# Side-chain replacements in a minibinder against a thiazole monophosphate biosynthesis protein

The target is the 4-methyl-5(B-hydroxyethyl)-thiazole monophosphate biosynthesis protein from Bacillota.

Target sequence: MKKILLLLAEGFEEVEALTTVDYLRRMDIVVDTCSIHGEKKVMGAHRIAVEADKTLAEIDSSKDYDGVVLPGGLPGATNLRDDERVIELVQEFNEEGKIVAAICAAPIVLERAGIIKDKKVTSYPGFEEDLKGSQYLEDLVVQDGNIITARGPAVAVYFALSIVENLVGADKKEELKKDILLNMVEEQICK

Starting binder sequence: QPYINLNSSVHRAFQLLKRRRFREARQVLRAMRRVFANSGSPSDRRAFQEFERKFERKEERLAAQ

In silico complex, binder last:
């Protein structure tokens, strides 16, 4: 069974975090939401609080997980970036070739971790200069090896689909699209 | 009292800058400064100060094009 660690800092983007948790769990991926603070209650950027499954102190190592997910939001993304334990975890996941996924402003965490030099990445528009040494793209979701980045809250469904495909395959990705009615949305837009 | 949100205000300011709507972008920045420059939240203050520096650099670069 695949298992994802999703990090929550005060000021996290609620749509990005919760869409990802919801959709991964639909495909039988275990998701542990993890507060980087001393308590499990974490307030989102738009004042929706959540109760995380764990605190960062409870995380033994990357060993128990197949990937790490970093939601955006401000100050959520900067709180993640500025936490040395978060940086060390991200580096561990990357060194093991495990999924490292960041959306919106959160790719700044990957830059601080030193893992995006010469990598193709994206972010919310306006954060390009924070992603020094990377090959910045304006695609909605960008993957380079084990690193997945995406632009913002409206893209969160495609961010989650990319993670699902990488962990449990294309058949599960297509199952998810149908389960959440995304296939109907895409058909209507294509008309 | 109007609600001002750090995250959405940063996004709005960047979008206005990208469209070269500098006066409107600065109005957003000024509203943010009144709320976040002296916020009791160190995280909000730090994120705002960093954004403010990025805003100034980005505006200058876009205006020079």
């Amino acid at each position: 069974m695949k298992k994802i660690l999703l990090l929550l800092a005060e000021g996290f983007e609620e749509v990005e975090a919760l869409t990802t948790v919801d959709y991964l769990r639909r495909m039988d991926i275990v998701v542990d939401t993890c507060s980087i603070h001393g308590e499990k209650k974490v307030m989102g950027a738009h004042r929706i609080a959540v109760e995380a499954d764990k605190t960062l102190a409870e995380i033994d190592s990357s060993k128990d997980y197949d990937g790490v997910v970093l939601p955006g939001g401000l100050p959520g993304a900067t709180n993640l970036r500025d936490d040395e334990r978060v940086i060390e975890l991200v580096q561990e996941f990357n060194e093991e070739g495990k999924i490292v996924a960041a959306i919106c402003a959160a790719p700044i965490v990957l830059e601080r971790a030193g893992i995006i030099k010469d990598k193709k990445v994206t972010s919310y528009p306006g954060f390009e200069e924070d992603l020094k040494g990377s090959q910045y793209l304006e695609d909605l979701v960008v993957q380079d090896g084990n690193i997945i980045t995406a632009r913002g809250p409206a893209v969160a469904v495609y961010f989650a689909l990319s993670i699902v495909e990488n962990l449990v395959g294309a058949d599960k990705k297509e199952e998810l699209k149908k389960d959440i009615l995304l296939n109907m949305v895409e058909e209507q837009i294509c008309k | 009292q109007p609600y001002i949100n750090l995250n959405s205000s940063v996004h709005r300011a960047f979008q206005l800058l990208k469209r070269r709507r500098f006066r409107e972008a600065r109005q957003v920045l000024r509203a943010m400064r009144r709320v976040f420059a002296n916020s009791g939240s160190p995280s909000d203050r730090r994120a705002f100060q960093e954004f403010e520096r990025k805003f100034e650099r980005k505006e200058e670069r876009l205006a020079a094009q």

All structures and effects described here are computed, and none rests on a measurement.

## Asn5Ala/Ala47Ile

The predicted effect of the binder replacements Asn5Ala/Ala47Ile is much weaker binding. In the parent sequence, loop residue Asn5 hydrogen-bonds to target His46 and the Ala45 backbone, while Ala47 in helix 3 rests against target Pro75. The variant cannot be placed reliably on the target. Alanine lacks the polar side chain and isoleucine may crowd the proline, but these effects cannot be separated. Neither replacement is kept.

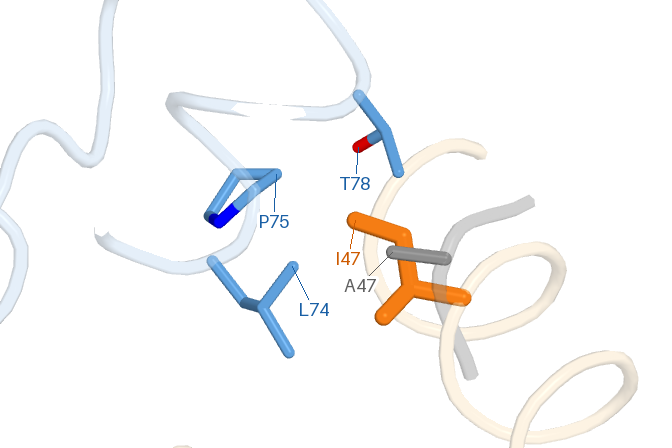
Ala47Ile beside target Leu74, Pro75 and Thr78, with the old side chain gray, the new one orange and target residues blue. Each close-up shows one of several predicted models, with close polar atoms joined by dashes; only those that persist from model to model count as bonds in the text.

## Arg46Lys/Glu50Ala

In the Arg46Lys/Glu50Ala variant, predicted recognition of the target is far poorer. Arg46 and Glu50, both in binder helix 3, form salt bridges with target Asp82 and Arg81, respectively. Lysine preserves a charge whereas alanine removes one, making Glu50Ala the more plausible cause, although no dependable complex is available to check. The parent sequence stands.

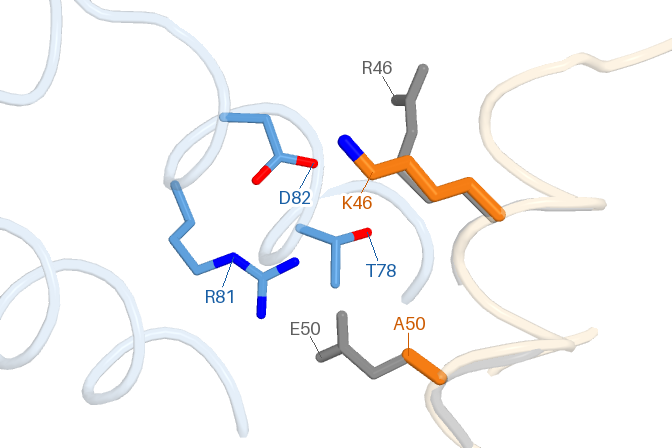
Arg46Lys/Glu50Ala superimposed on the parent's pose, near target Thr78, Arg81 and Asp82.

## Asn5Ser/His11Gln

Here Asn5Ser/His11Gln raises predicted binding. The shorter Ser5 only grazes target Ala45 and His46, giving up the asparagine's hydrogen bonds, but binder Tyr3 gains one to the Ala45 backbone. In helix 1, Gln11 lies against target Tyr124 as histidine did. These contacts do not clearly explain the gain or assign it to either replacement. Both enter the parent sequence.

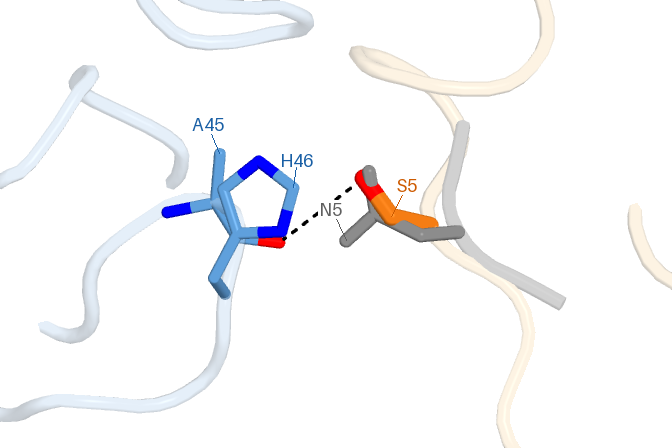
Asn5Ser beside target Ala45 and His46.

## Phe14Tyr/Asp44Arg

With Phe14Tyr/Asp44Arg, predicted binding stays about level. Tyr14 in helix 1 preserves the ring's packing against target Gly126 and Phe127. In helix 3, Asp44 scarcely reaches target Pro75, whereas Arg44 rests on it and pairs with target Glu10. Binder Ser43 also gains a hydrogen bond to Glu10. Possibly offsetting these gains, binder Leu6 leaves Pro75 and binder Lys54 approaches the like-charged target Arg81. The variant is not adopted.

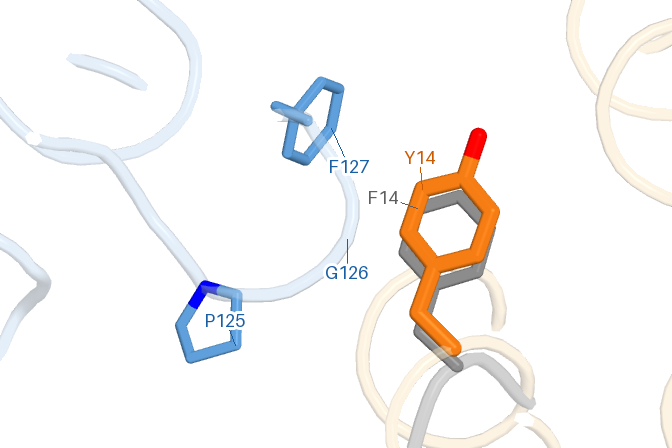
Phe14Tyr beside target Pro125, Gly126 and Phe127.

## Leu6Trp/Asn7Met/Glu50Gln/Lys54Tyr

The binder is altered by Leu6Trp/Asn7Met/Glu50Gln/Lys54Tyr, and its modelled grip loosens greatly. In the parent's helix 1, Leu6 covers target Leu74 and Pro75, and Asn7 hydrogen-bonds to target His46 and the Leu74 backbone. Binder Glu50 and Lys54 pair with target Arg81 and Asp130. No credible bound arrangement emerges, so added bulk, lost hydrogen bonding and lost charges all remain possible causes. The parent sequence is retained.

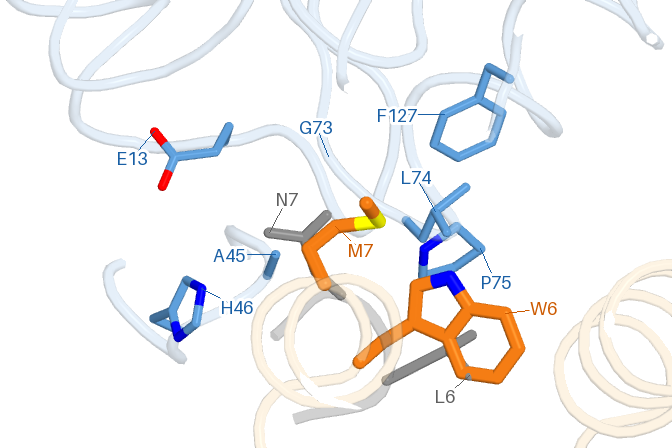
Leu6Trp and Asn7Met overlaid on the parent's pose, near target residues including His46, Gly73, Leu74 and Pro75.

## Val10Ala/Phe14Leu

The expected effect of Val10Ala/Phe14Leu is that binding gets neither appreciably stronger nor weaker. Both helix 1 side chains shrink: Ala10 nearly loses the valine's contact with target Leu74, and Leu14 keeps target Phe127 but not Gly126. Binder Ser43 leaves target Pro75. Binder Lys54 may compensate by meeting Phe127 and hydrogen-bonding to the Gly126 backbone. The pair appears tolerated but is not carried forward.

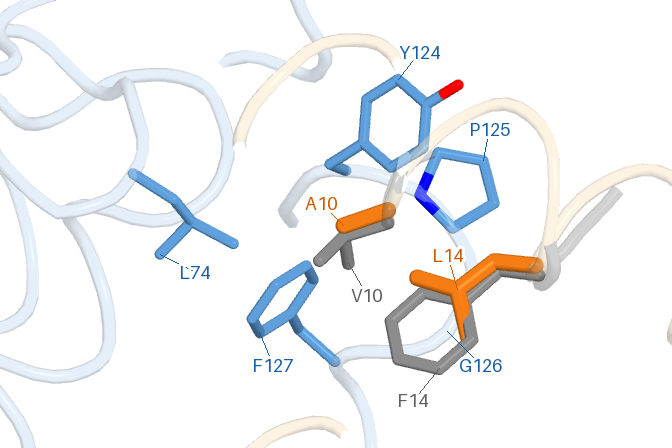
Val10Ala/Phe14Leu with target Leu74 and the segment from Tyr124 to Phe127.

## Gln11His/Arg19Gln/Arg21Gln/Ala63Lys

In the Gln11His/Arg19Gln/Arg21Gln/Ala63Lys variant, computed recognition is poorer. His11 meets target Tyr124 just as Gln11 does, and binder positions 19 (helix 1), 21 (a loop) and 63 (helix 3) have no persistent target contact before or after. The result fits a preference for glutamine at position 11, but the contacts offer no reason, and the other replacements could act indirectly. None is kept.

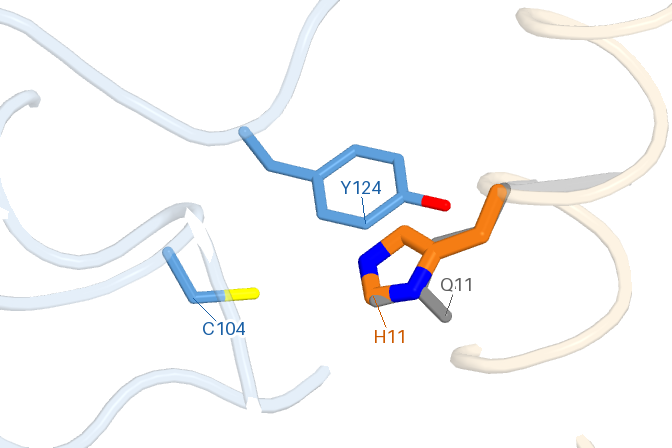
Gln11His beside target Cys104 and Tyr124.

## Tyr3Gln/Phe14Val/Ala47Tyr/Lys54Gln

Here Tyr3Gln/Phe14Val/Ala47Tyr/Lys54Gln sharply lowers predicted binding. It removes the Tyr3 ring that lies on target Arg47, the Phe14 ring on target Gly126 and Phe127, and the charge that pairs with target Asp130. It also puts a large ring where binder Ala47 meets target Pro75. With the variant's position on the target unresolved, any of these may contribute. The parent sequence is unchanged.

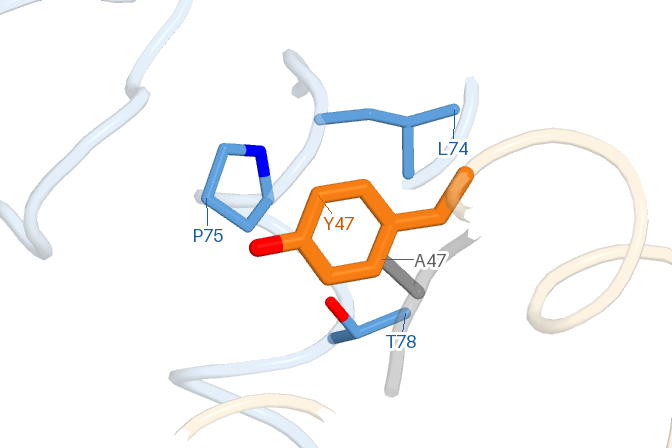
Ala47Tyr beside target Leu74, Pro75 and Thr78.

## Asn7Glu/Ser43Ile/Ala47Val/Glu50Arg

With Asn7Glu/Ser43Ile/Ala47Val/Glu50Arg, predicted binding falls steeply. The complex is too uncertain to interpret, but the parent suggests several liabilities. Glu7 lacks the asparagine's hydrogen-bond donor near target His46 and Leu74. Branched side chains replace the small binder residues Ser43 and Ala47 against target Pro75, and Arg50 would face target Arg81 with the same charge. The variant is set aside.

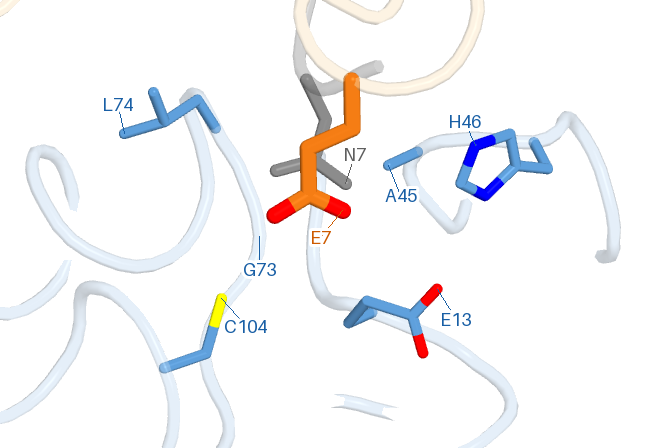
Asn7Glu among target Glu13, Ala45, His46, Gly73, Leu74 and Cys104.

## Gln11Ile/Arg46Tyr

The binder is altered by Gln11Ile/Arg46Tyr, and its predicted hold becomes much looser. A branched, nonpolar side chain replaces the glutamine lying on target Tyr124, and tyrosine cannot reproduce the arginine's salt bridge to target Asp82. Either could matter, and no trustworthy structure distinguishes them. The parent sequence stands.

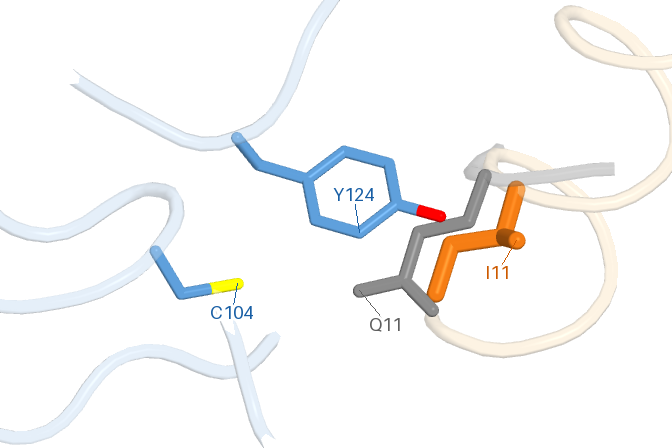
Gln11Ile beside target Cys104 and Tyr124.

## Tyr3Arg/Ser5Asn/Gln15Met/Arg46Asp

The computed effect of Tyr3Arg/Ser5Asn/Gln15Met/Arg46Asp is weaker binding. Arg3 loses the tyrosine's contacts and sets a positive charge beside target Arg47, while Asp46 loses the bridge to target Asp82. In helix 1, Met15 trades a hydrogen bond with target Tyr124 for packing against Pro125. Binder Glu50 and Lys54 also approach like charges, target Asp130 and Arg81. Asn5 regains its hydrogen bonds to target Ala45 and His46, apparently without outweighing the poorer electrostatics. Nothing is carried forward.

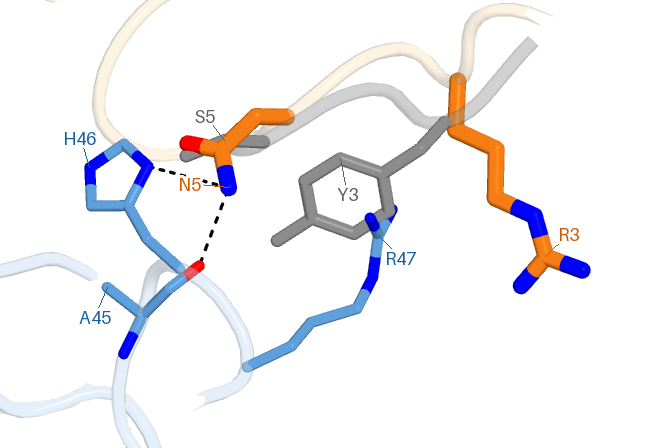
Tyr3Arg and Ser5Asn beside target Ala45, His46 and Arg47.

## Ala47Asp/Lys58Val

In the Ala47Asp/Lys58Val variant, predicted recognition is essentially intact. Asp47 stays against target Pro75 and adds packing and a hydrogen bond with Thr78, so this site can accept more than alanine. Binder Arg46 gains hydrogen bonds to target Thr78 and Asn79. In helix 3, Val58 gives up the lysine's packing and backbone hydrogen bond at target Gly126 and merely brushes Glu129, while binder Gln15 loses its bond to target Tyr124. Gains and losses may cancel, and the parent sequence is retained.

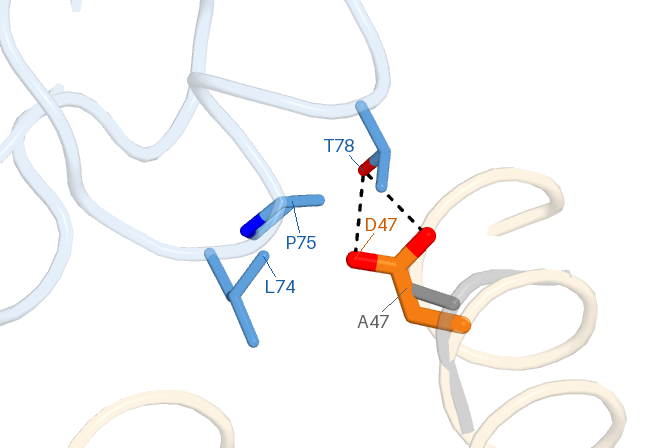
Ala47Asp beside target Leu74, Pro75 and Thr78.

## Leu6Ala/Arg57Val

Here Leu6Ala/Arg57Val greatly lowers expected binding. Alanine removes most of the hydrophobic side chain covering target Leu74 and Pro75, whereas Arg57 in helix 3 only skims target Glu129. Lost leucine packing is the simpler explanation, but valine could also destabilize the helix, and the variant has no well-defined bound position. It is not adopted.

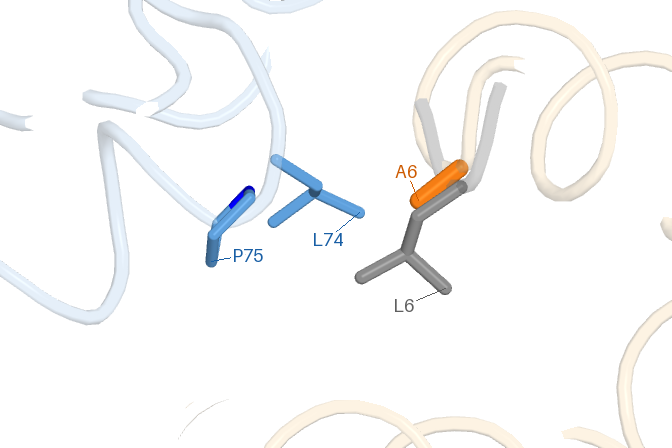
Leu6Ala superimposed on the parent's pose, beside target Leu74 and Pro75.

## Tyr3Gln/Ser5Asn/Leu6Tyr/Gln11Phe

With Tyr3Gln/Ser5Asn/Leu6Tyr/Gln11Phe, predicted binding drops far below the parent's. The new rings at binder positions 6 and 11 may fit poorly against target Leu74, Pro75 and Tyr124, and Gln3 removes the ring on target Arg47. Asn5 is less suspect, since other designs accommodate it. No reliable complex supports a closer diagnosis, and the parent sequence stays.

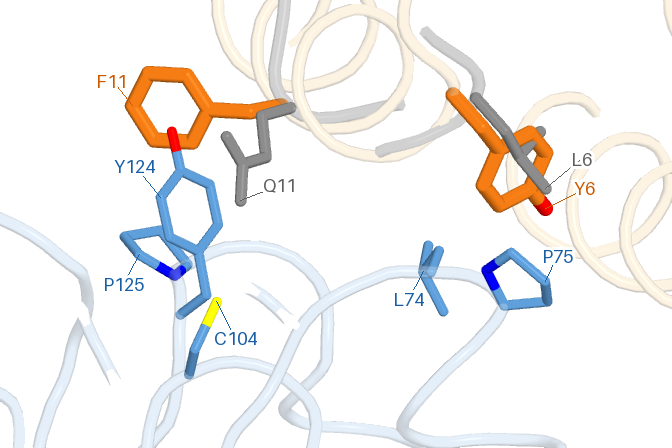
Leu6Tyr and Gln11Phe overlaid on the parent's pose, near target Leu74, Pro75, Cys104, Tyr124 and Pro125.

## Gln11Asn/Arg61Ile

The binder is altered by Gln11Asn/Arg61Ile, and its modelled grip loosens. Asn11 still lies against target Tyr124, but Ile61 in helix 3 reduces a salt bridge with target Glu129 to a glancing contact. Binder Lys58 also loses its hydrogen bond to target Gly126, a loss tolerated in Ala47Asp/Lys58Val. The missing bridge or the shorter amide may therefore be responsible. Neither replacement is kept.

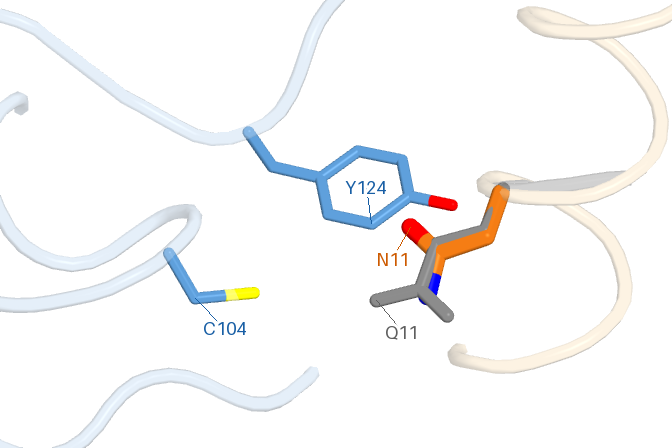
Gln11Asn beside target Cys104 and Tyr124.

## Lys18Arg/Ala31Arg/Asp44Tyr/Lys58Ile

The predicted effect of Lys18Arg/Ala31Arg/Asp44Tyr/Lys58Ile is stronger binding. In helix 1, Lys18 makes no lasting contact, whereas Arg18 reaches target Pro125 and forms a salt bridge with Glu128. Tyr44 replaces a barely engaged carboxylate with a ring against target Glu10 and Pro75, and binder Ser43 gains a hydrogen bond to Glu10. Position 31 in helix 2 stays out of steady contact.

Against these gains, Ile58 keeps only marginal contact with target Gly126, binder Leu6 leaves Pro75, and binder Glu50 nears the like-charged target Asp130. Arg18 and Tyr44 are plausible contributors, though neither is tested alone. All four replacements are kept.

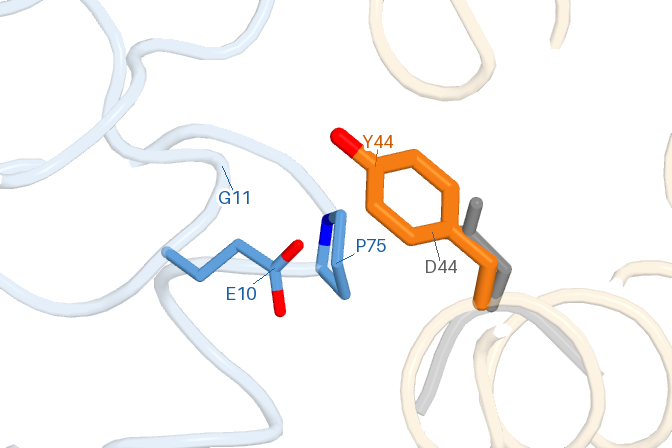
Asp44Tyr beside target Glu10, Gly11 and Pro75.

## The combined replacements and the target's preferences

The best design overall carries Asn5Ser/His11Gln/Lys18Arg/Ala31Arg/Asp44Tyr/Lys58Ile. It has a confidently modelled interface and is predicted to bind far better than the starting design.

Final binder sequence: QPYISLNSSVQRAFQLLRRRRFREARQVLRRMRRVFANSGSPSYRRAFQEFERKFERIEERLAAQ

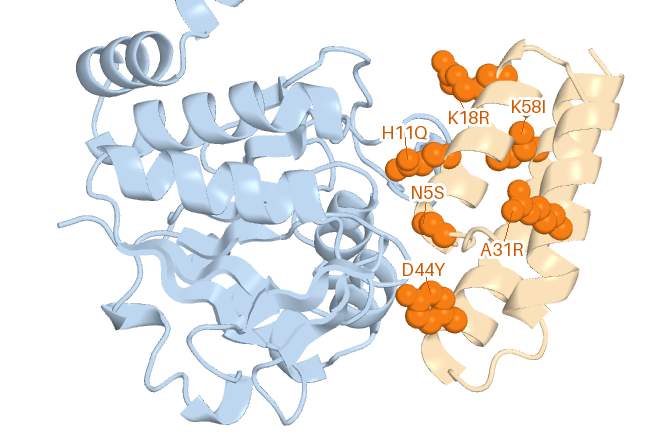
The final complex, with the target pale blue, the binder pale orange and side chains that differ from the start as orange spheres.

Because every variant combines replacements, preferences at single positions remain inferences. Around target Leu74 and Pro75, the predictions favor a medium-sized aliphatic Leu6, a hydrogen-bonding Asn7, a small Ser43 and an aromatic Tyr44, with alanine or aspartate at binder position 47. Along target Ala45 to Arg47, they favor the ring of Tyr3 and a small polar Ser5, which hydrogen-bonds to Ala45 and His46 in the final model.

Along target Tyr124 to Phe127, they favor binder glutamines at 11 and 15 and a sizeable hydrophobic or aromatic residue at 14. Tyrosine is tolerated there, as is leucine alongside Val10Ala. Charges are best kept complementary, with binder Arg18, Glu50 and Lys54 facing target Glu128, Arg81 and Asp130, respectively. Binder Arg46 and Arg61 also seem worth keeping, although their salt bridges do not appear in the final model.

The predictions disfavor variants that resize binder Leu6, replace Asn7 or Gln11, remove the Tyr3 ring, put branched or aromatic bulk at binder position 47, or strip the native charge from Glu50 or Lys54.